# Reshaping an antibody against a TonB-dependent receptor plug domain

The target is a TonB-dependent receptor plug domain-containing protein from a Gemmatimonadota bacterium: MLTRAHSHLLVAAVLLATGCASSGESGPRRSRDVITSEELMEVPHSTVFDAVRALRPRWLQPRNMGSLRSQVQQTPRVYVDGQFRGDLVELSRYAPNEVEEIRYMNASDATTRFGTNHVAGAIIVTTRRR

The starting binder is an antibody Fv: VH: EVQLLESGGGLVQPGGSLRLSCAASGFTFSESAMSWVRQAPGKGLEWVSAILVSGDSTYYADSVKGRFTISRDNSKNTLYLQMNSLRAEDTAVYYCVKEDYYVINLRLIYYLSWGRGTTVTVSS VL: QSVLTQPPSVSEAPGQRVTIACSGSSSNIGRHYVSWYQQLPGKAPTLLIYYNNKRASGVSDRFSGSKSGTSASLAISGLQSEDEADYYCAAYDIGKKGWVFGGGTKVTVL

Here is the predicted structure of the unmutated complex.
Amino acid sequence: MLTRAHSHLLVAAVLLATGCASSGESGPRRSRDVITSEELMEVPHSTVFDAVRALRPRWLQPRNMGSLRSQVQQTPRVYVDGQFRGDLVELSRYAPNEVEEIRYMNASDATTRFGTNHVAGAIIVTTRRR
Amino acid sequence: EVQLLESGGGLVQPGGSLRLSCAASGFTFSESAMSWVRQAPGKGLEWVSAILVSGDSTYYADSVKGRFTISRDNSKNTLYLQMNSLRAEDTAVYYCVKEDYYVINLRLIYYLSWGRGTTVTVSS
Amino acid sequence: QSVLTQPPSVSEAPGQRVTIACSGSSSNIGRHYVSWYQQLPGKAPTLLIYYNNKRASGVSDRFSGSKSGTSASLAISGLQSEDEADYYCAAYDIGKKGWVFGGGTKVTVL
Repeated sequence: MLTRAHSHLLVAAVLLATGCASSGESGPRRSRDVITSEELMEVPHSTVFDAVRALRPRWLQPRNMGSLRSQVQQTPRVYVDGQFRGDLVELSRYAPNEVEEIRYMNASDATTRFGTNHVAGAIIVTTRRR
Repeated sequence: EVQLLESGGGLVQPGGSLRLSCAASGFTFSESAMSWVRQAPGKGLEWVSAILVSGDSTYYADSVKGRFTISRDNSKNTLYLQMNSLRAEDTAVYYCVKEDYYVINLRLIYYLSWGRGTTVTVSS
Repeated sequence: QSVLTQPPSVSEAPGQRVTIACSGSSSNIGRHYVSWYQQLPGKAPTLLIYYNNKRASGVSDRFSGSKSGTSASLAISGLQSEDEADYYCAAYDIGKKGWVFGGGTKVTVL
């Protein structure tokens, strides 16, 4: 998991979530950049990949990383409990009930945190410890 | 076009060691999760070990844990399996296996591509 | 002991249809797509079916796959002598964090 040292990203996600919902009829408030364990429990999903597809499909969009003559695309890089795991297929290795939260980090922030080769950003999975 | 070529099999005594290699081509090796799967004579397929893209994330079947070590060298496009404390029940054909995947229309599609296998025989 | 359960063998006359069942659990087939592999005698396995029911490139439309709940099935219609092989189902197991296989089914053409 990313540490609390990325609080500006967390604060921005929380502020967006608190600004998005007025009624709250379909459950807890949502951040564009976070899926909470509460959201994961609202609808059954087979894997974390399936949950992200249902709840935050825009996180899964590929990005161009090549030249104008070459359309090489990258998907978000996946981190679990602070360790790099690979790309989107790694999300299929986890059940939603194993997960405390899932975060998206855009390309700019992911590059700052993890270095180059994050043109589609990163998906950060924090597993339940208990 | 995925090509996986195993080597390093042979005859070894119980308690001995072998290192298997798998030369990979036709895909971006450094971006692929890799596995070893074995098949004992006349038996079915058994998952042995997996290594993820980072190389620090490794998984082992209970039957080999503590005795086998999977590793990769991305600069050589090569997967390895170090097998120590070999037992008769480790006798098998060992396959190098690539996890193939792609995403299309937000669907994750995945399956396995297989090498040709290398034979390990553990016998006195 | 295989994690997925398949019958050890099936056989039928040429031109007939065989069906191979594959039984798993909620940690594998129930959560993940099934793939099937054909292993000709003395050869490595090769991909036959993926994503539960999609044929690999070059695979005859005589082969079809399906999945329901925690079970999957492979069917071979118009059985031919070159279909004599071992057939394995496979899926990722979310609990084991690895791939699991059926015990294999030997298809014999009578």

The site spans target residues H45 to Q61 and F84 to E98, mixing hydrophobic side chains (F49, L60, V89) with charged ones (D50, D87, R93, E98). Binder residues carry a chain label, VH or VL, and unlabelled residues belong to the target. Numbering runs sequentially along each chain.

All structures here, and all gains and losses in binding, are computed rather than measured.

## Round 1: VL H32N + VL I94V

VL H32 rests against S92 and hydrogen-bonds to its backbone, while VL I94 touches R93, Y94 and A95. Does the variant hold the target as well as the starting design?

Result: Yes, and it is predicted to hold even better, becoming the running best. VL N32 keeps the hydrogen bond without the packing, and VL V94 gives up A95, which VL R31 now touches. Smaller side chains may let these loops settle more comfortably, though this round cannot divide the credit.

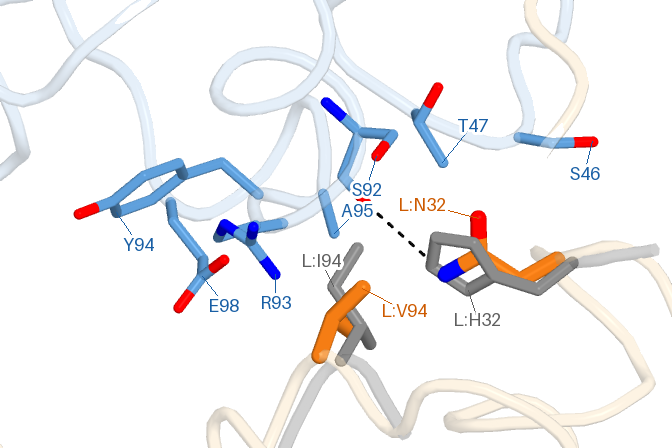
VL H32N + VL I94V near S92, R93, Y94 and A95, with old side chains gray, new ones orange and target residues blue. The close-ups each come from a single predicted structure, whose polar contacts are dashed; only those that persist from model to model count as bonds in the text.

## Round 2: VH E99D

VH E99, in CDR-H3, forms a salt bridge with R93. Would swapping in aspartate be an upgrade?

Result: No, it is a large predicted downgrade. The salt bridge survives, and VH L52 and VH V53 gain packing on R85 and F84, so the contacts do not explain the loss. Perhaps the shorter acid reaches R93 only with strain.

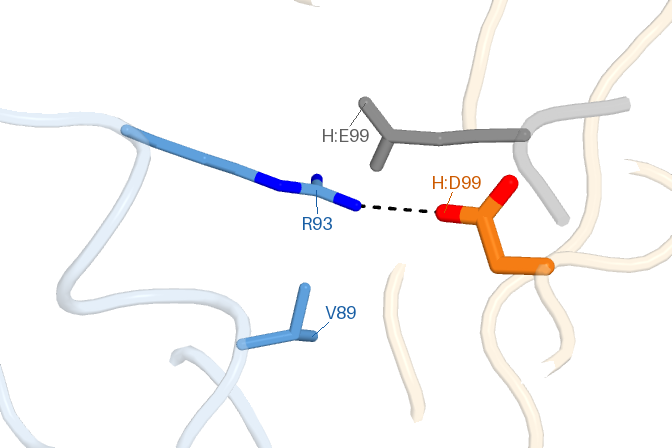
VH E99D beside V89 and R93.

## Round 3: VH Y101K + VH Y110L

Both CDR-H3 tyrosines lie against V89, and VH Y101 also touches and hydrogen-bonds to D87. Should this pair be avoided?

Result: Yes, predicted binding drops. Both new residues still touch V89, and VH K101 forms a salt bridge with D87. That charge pair may not repay the loss of broad aromatic surfaces.

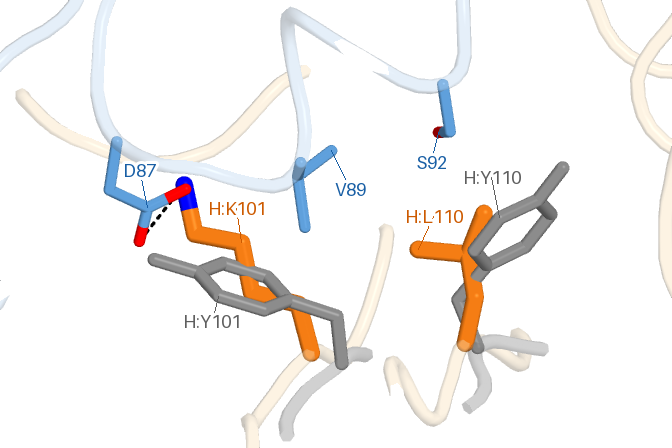
VH Y101K + VH Y110L with D87, V89 and S92.

## Round 4: VH E99S + VH Y101F

VH E99 pairs with R93, while VH Y101 bonds to D87 and leans on V89. How does this variant compare with the running best in affinity?

Result: It is predicted to fall far short, and no reliable bound arrangement emerges. Removing both the charge and the hydroxyl probably strips CDR-H3 of polar anchors.

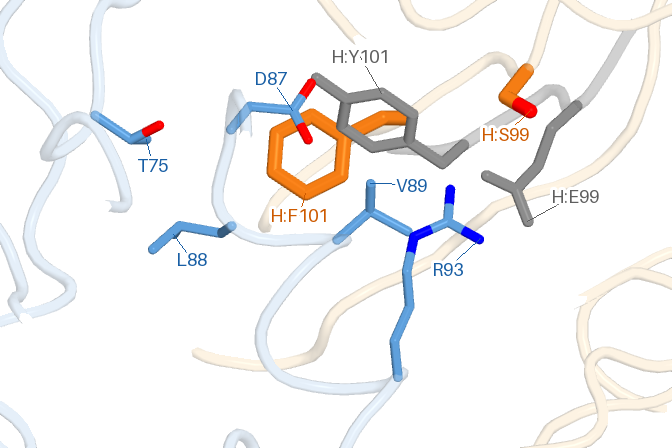
VH E99S + VH Y101F with D87, V89 and R93.

## Round 5: VH Y101L

Here the tyrosine contacting D87 and V89 changes alone. What is leucine likely to do to binding?

Result: Likely diminish it sharply, with no dependable placement on the target. A long side chain with a polar tip may suit this spot, where an acid adjoins a hydrophobic residue.

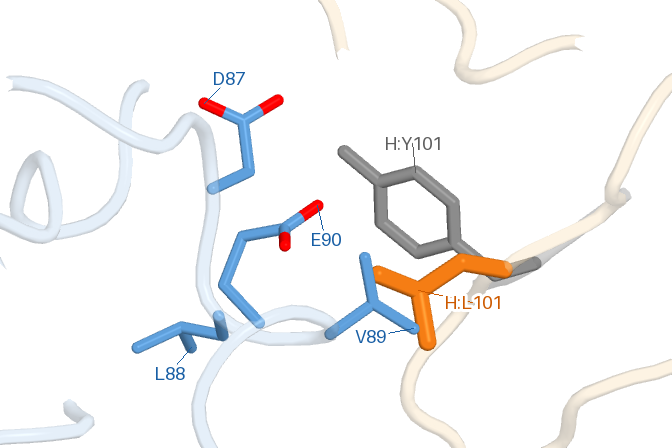
VH Y101L overlaid on the earlier design's pose, near D87 and V89.

## Round 6: VH Y101V + VL K97D

VH Y101 meets D87 and V89. VL K97, in CDR-L3, bonds to the R93 backbone, touches Y94 and forms a salt bridge with E98. Does the variant hold on as well as before?

Result: No, its predicted hold is much weaker, and its position is uncertain. Aspartate could repel E98, and valine lacks tyrosine's reach, so either substitution may be responsible.

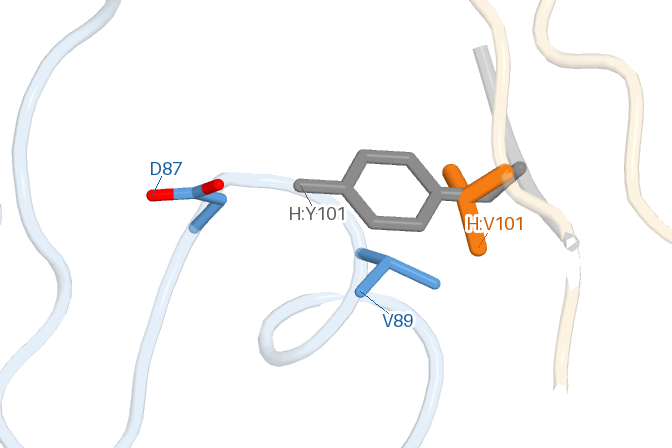
VH Y101V overlaid on the earlier design's pose, beside D87 and V89.

## Round 7: VH L108K + VL Y92E

VH L108, in CDR-H3, nestles against F49 and V89, and VL Y92, in CDR-L3, lies against R93. Suppose both become charged. Is that an upgrade?

Result: No, it is a steep computed downgrade, without a trustworthy model of the complex. Burying lysine in a hydrophobic patch is plausibly costly, though losing the ring beside R93 may also matter.

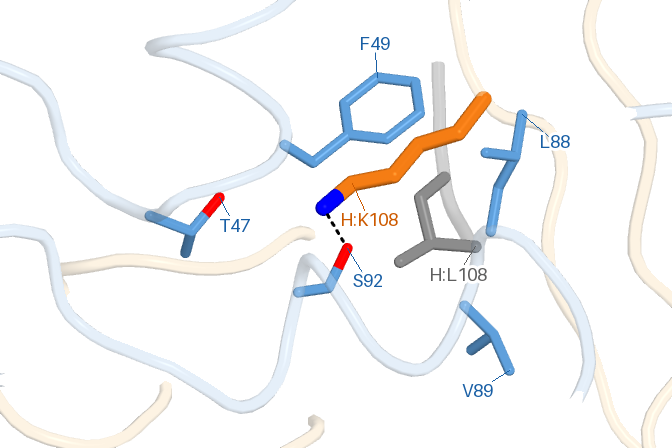
VH L108K among F49, L88 and V89.

## Round 8: VH S32Y

VH S32, in CDR-H1, makes no consistent contact with the target. Should tyrosine be avoided here?

Result: No, it boosts predicted binding and joins the running best. The tyrosine makes no lasting contact either, but VH L52 now touches R85 and E90, VL Y92 hydrogen-bonds to R93, and VH E31 no longer sits near the like-charged D87. The benefit seems indirect, perhaps through a shift in the loops.

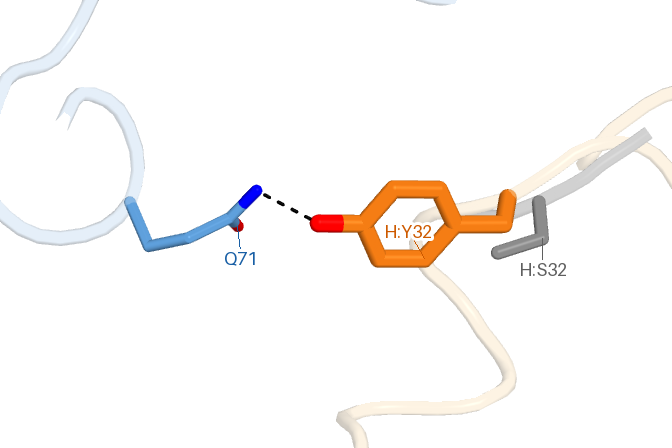
VH S32Y shown with Q71.

## Round 9: VH Y59D + VH L106N

VH Y59, in CDR-H2, hydrogen-bonds to R85. VH L106, in CDR-H3, presses against R53 and L60 and makes a backbone hydrogen bond with R53. How does the variant's affinity compare with the running best?

Result: It falls well short in the prediction. VH D59 loses R85, and VH N106 keeps only the backbone bond. Lost hydrophobic packing may contribute, and placing an acid near arginine evidently does not guarantee a salt bridge.

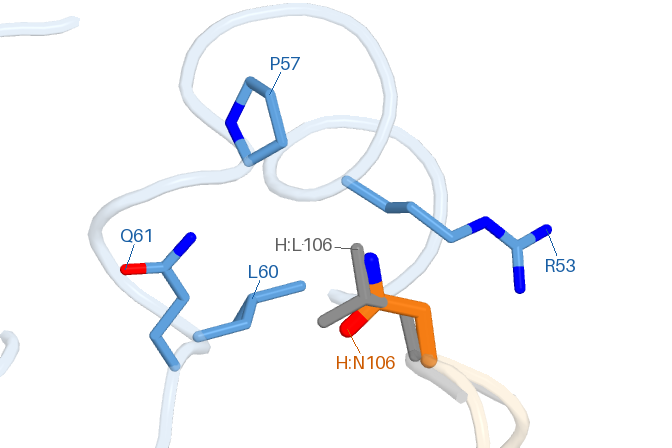
VH L106N near R53, P57 and L60.

## Round 10: VH Y102V + VL R31G

VH Y102, in CDR-H3, has no regular target partner. VL R31, in CDR-L1, touches S46 and A95 and bonds to the S46 backbone. What is this pair likely to do to binding?

Result: Likely weaken it greatly, and the binder cannot be placed with confidence. Glycine removes the side chain that reaches S46, while valine might disturb the shape of CDR-H3.

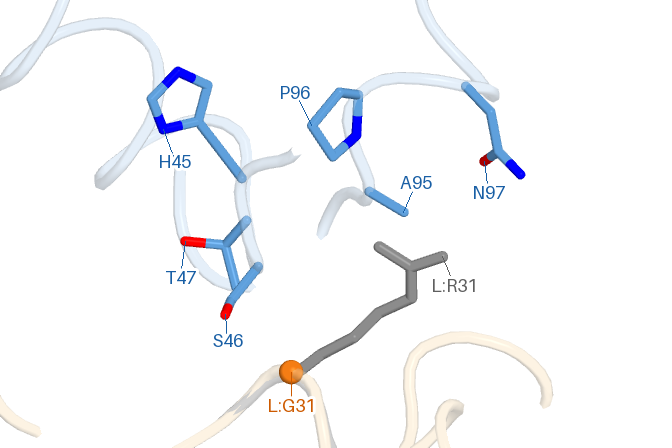
VL R31G overlaid on the earlier design's pose, near S46 and A95.

## Round 11: VL Y33D

VL Y33, in CDR-L1, hydrogen-bonds to D50. Does the variant grip the target as well as before?

Result: No, it is expected to grip less well. VL D33 makes no stable contact, probably because it is shorter and shares the charge of D50.

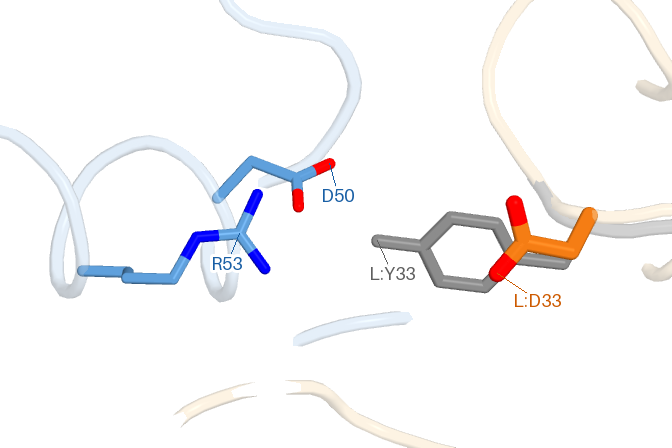
VL Y33D with D50 and R53.

## Round 12: VL V94I

VL V94, in CDR-L3, touches R93 and Y94. Would restoring the original isoleucine be an upgrade?

Result: No, it is a predicted downgrade, even though this position regains A95. More contact need not mean a better fit. The reversal suggests that valine contributes to the gain in round 1.

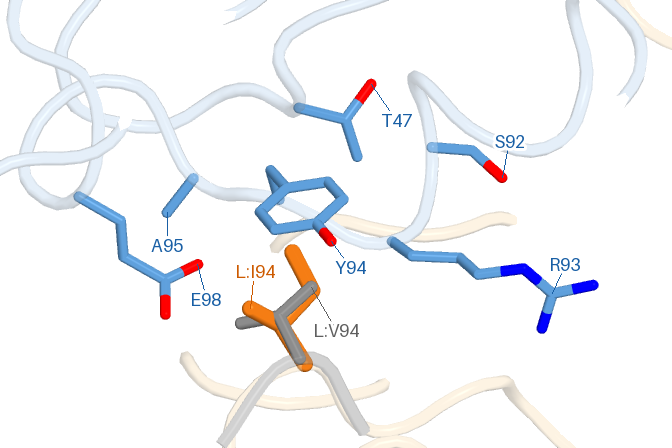
VL V94I beside R93, Y94 and A95.

## Round 13: VH L108Y

VH L108 occupies the patch formed by F49 and V89. Should tyrosine be avoided at this position?

Result: Yes, modelled binding drops heavily. The ring keeps those partners and adds L88, but VH Y101 loses its packing on D87, VL Y33 loses its bond to D50, and VH R107 approaches the like-charged R53. The extra bulk probably displaces neighbouring parts of the interface.

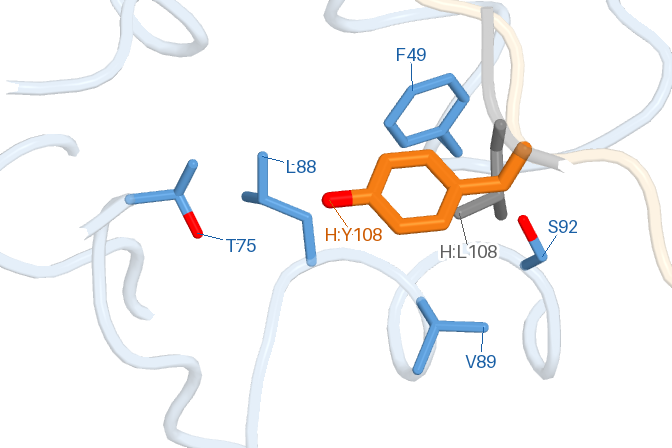
VH L108Y among F49, L88 and V89.

## Round 14: VH V53F + VH L108V

VH V53, in CDR-H2, touches F84, and VH L108 meets F49 and V89. How does this variant's affinity measure up to the running best?

Result: Its computed affinity falls far below, with no convincing bound structure. Phenylalanine may crowd F84, valine may underfill the F49 patch, or both.

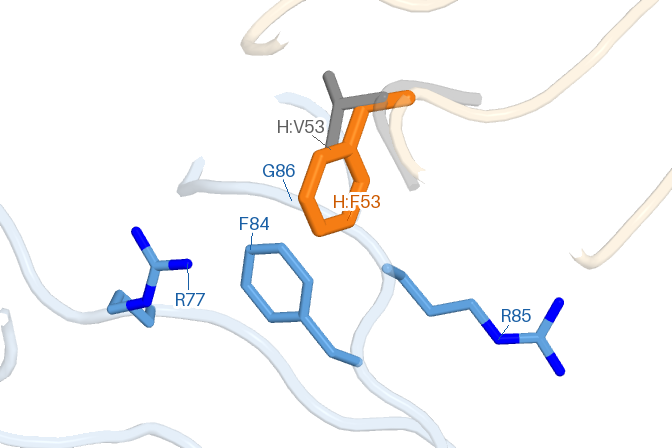
VH V53F overlaid on the earlier design's pose, near F84, R85 and G86.

## Round 15: VH L52F + VH Y110W

VH L52, in CDR-H2, lies against R85 and E90. VH Y110 touches V89 and hydrogen-bonds to R93. What are these substitutions likely to do to binding?

Result: Likely enhance it, and both are kept. VH F52 now packs against R93, VH W110 covers V89, S92 and R93, and neighbouring CDR-H2 residues gain contact with F84 and G86. Hydrogen bonds from VH positions 59, 101 and 110 disappear. Aromatic faces suit arginine, so improved packing may outweigh those losses, although neither substitution is tested alone.

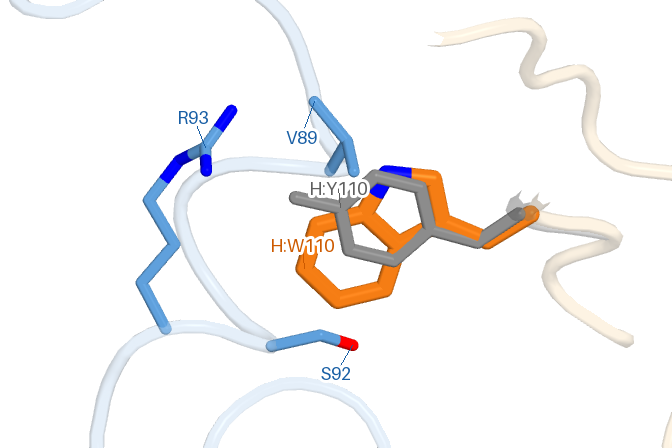
VH Y110W with V89, S92 and R93.

## The resulting design

The overall best carries VH S32Y + VH L52F + VH Y110W + VL H32N + VL I94V. It has a confidently modelled interface and is predicted to bind far better than the start.

Its sequence is: VH: EVQLLESGGGLVQPGGSLRLSCAASGFTFSEYAMSWVRQAPGKGLEWVSAIFVSGDSTYYADSVKGRFTISRDNSKNTLYLQMNSLRAEDTAVYYCVKEDYYVINLRLIWYLSWGRGTTVTVSS VL: QSVLTQPPSVSEAPGQRVTIACSGSSSNIGRNYVSWYQQLPGKAPTLLIYYNNKRASGVSDRFSGSKSGTSASLAISGLQSEDEADYYCAAYDVGKKGWVFGGGTKVTVL

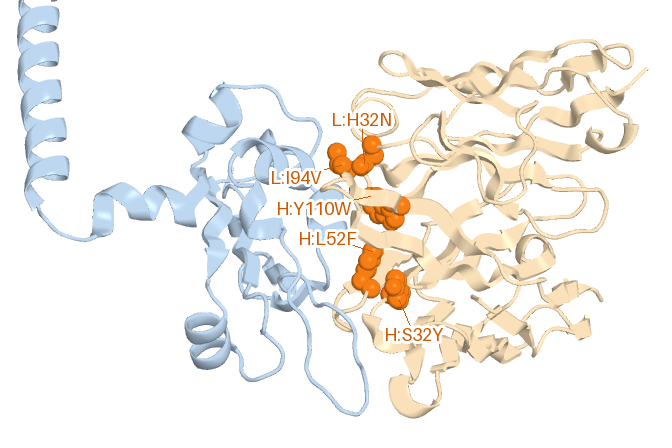
The whole final complex, with the target pale blue, the binder pale orange and side chains that differ from the start as orange spheres.

## What this target wants

The predictions favor surrounding R93 with a glutamate at VH 99 and aromatic rings at VH 52, VH 110 and VL 92. Nearby, they prefer valine to isoleucine at VL 94, while VL K97 pairs with E98, and VL R31 and VL N32 bond to the target backbone.

They also favor medium-sized hydrophobic side chains, with VH L108 against F49 and V89 and VH L106 against R53 and L60. Tyrosine suits VH 101, VL 33 and, apparently indirectly, VH 32.

The clearest things to avoid are shortening VH E99, putting a bulky ring at VH 108, replacing VH Y101 with leucine and placing an acid at VL 33. Preferences drawn only from paired substitutions remain less certain.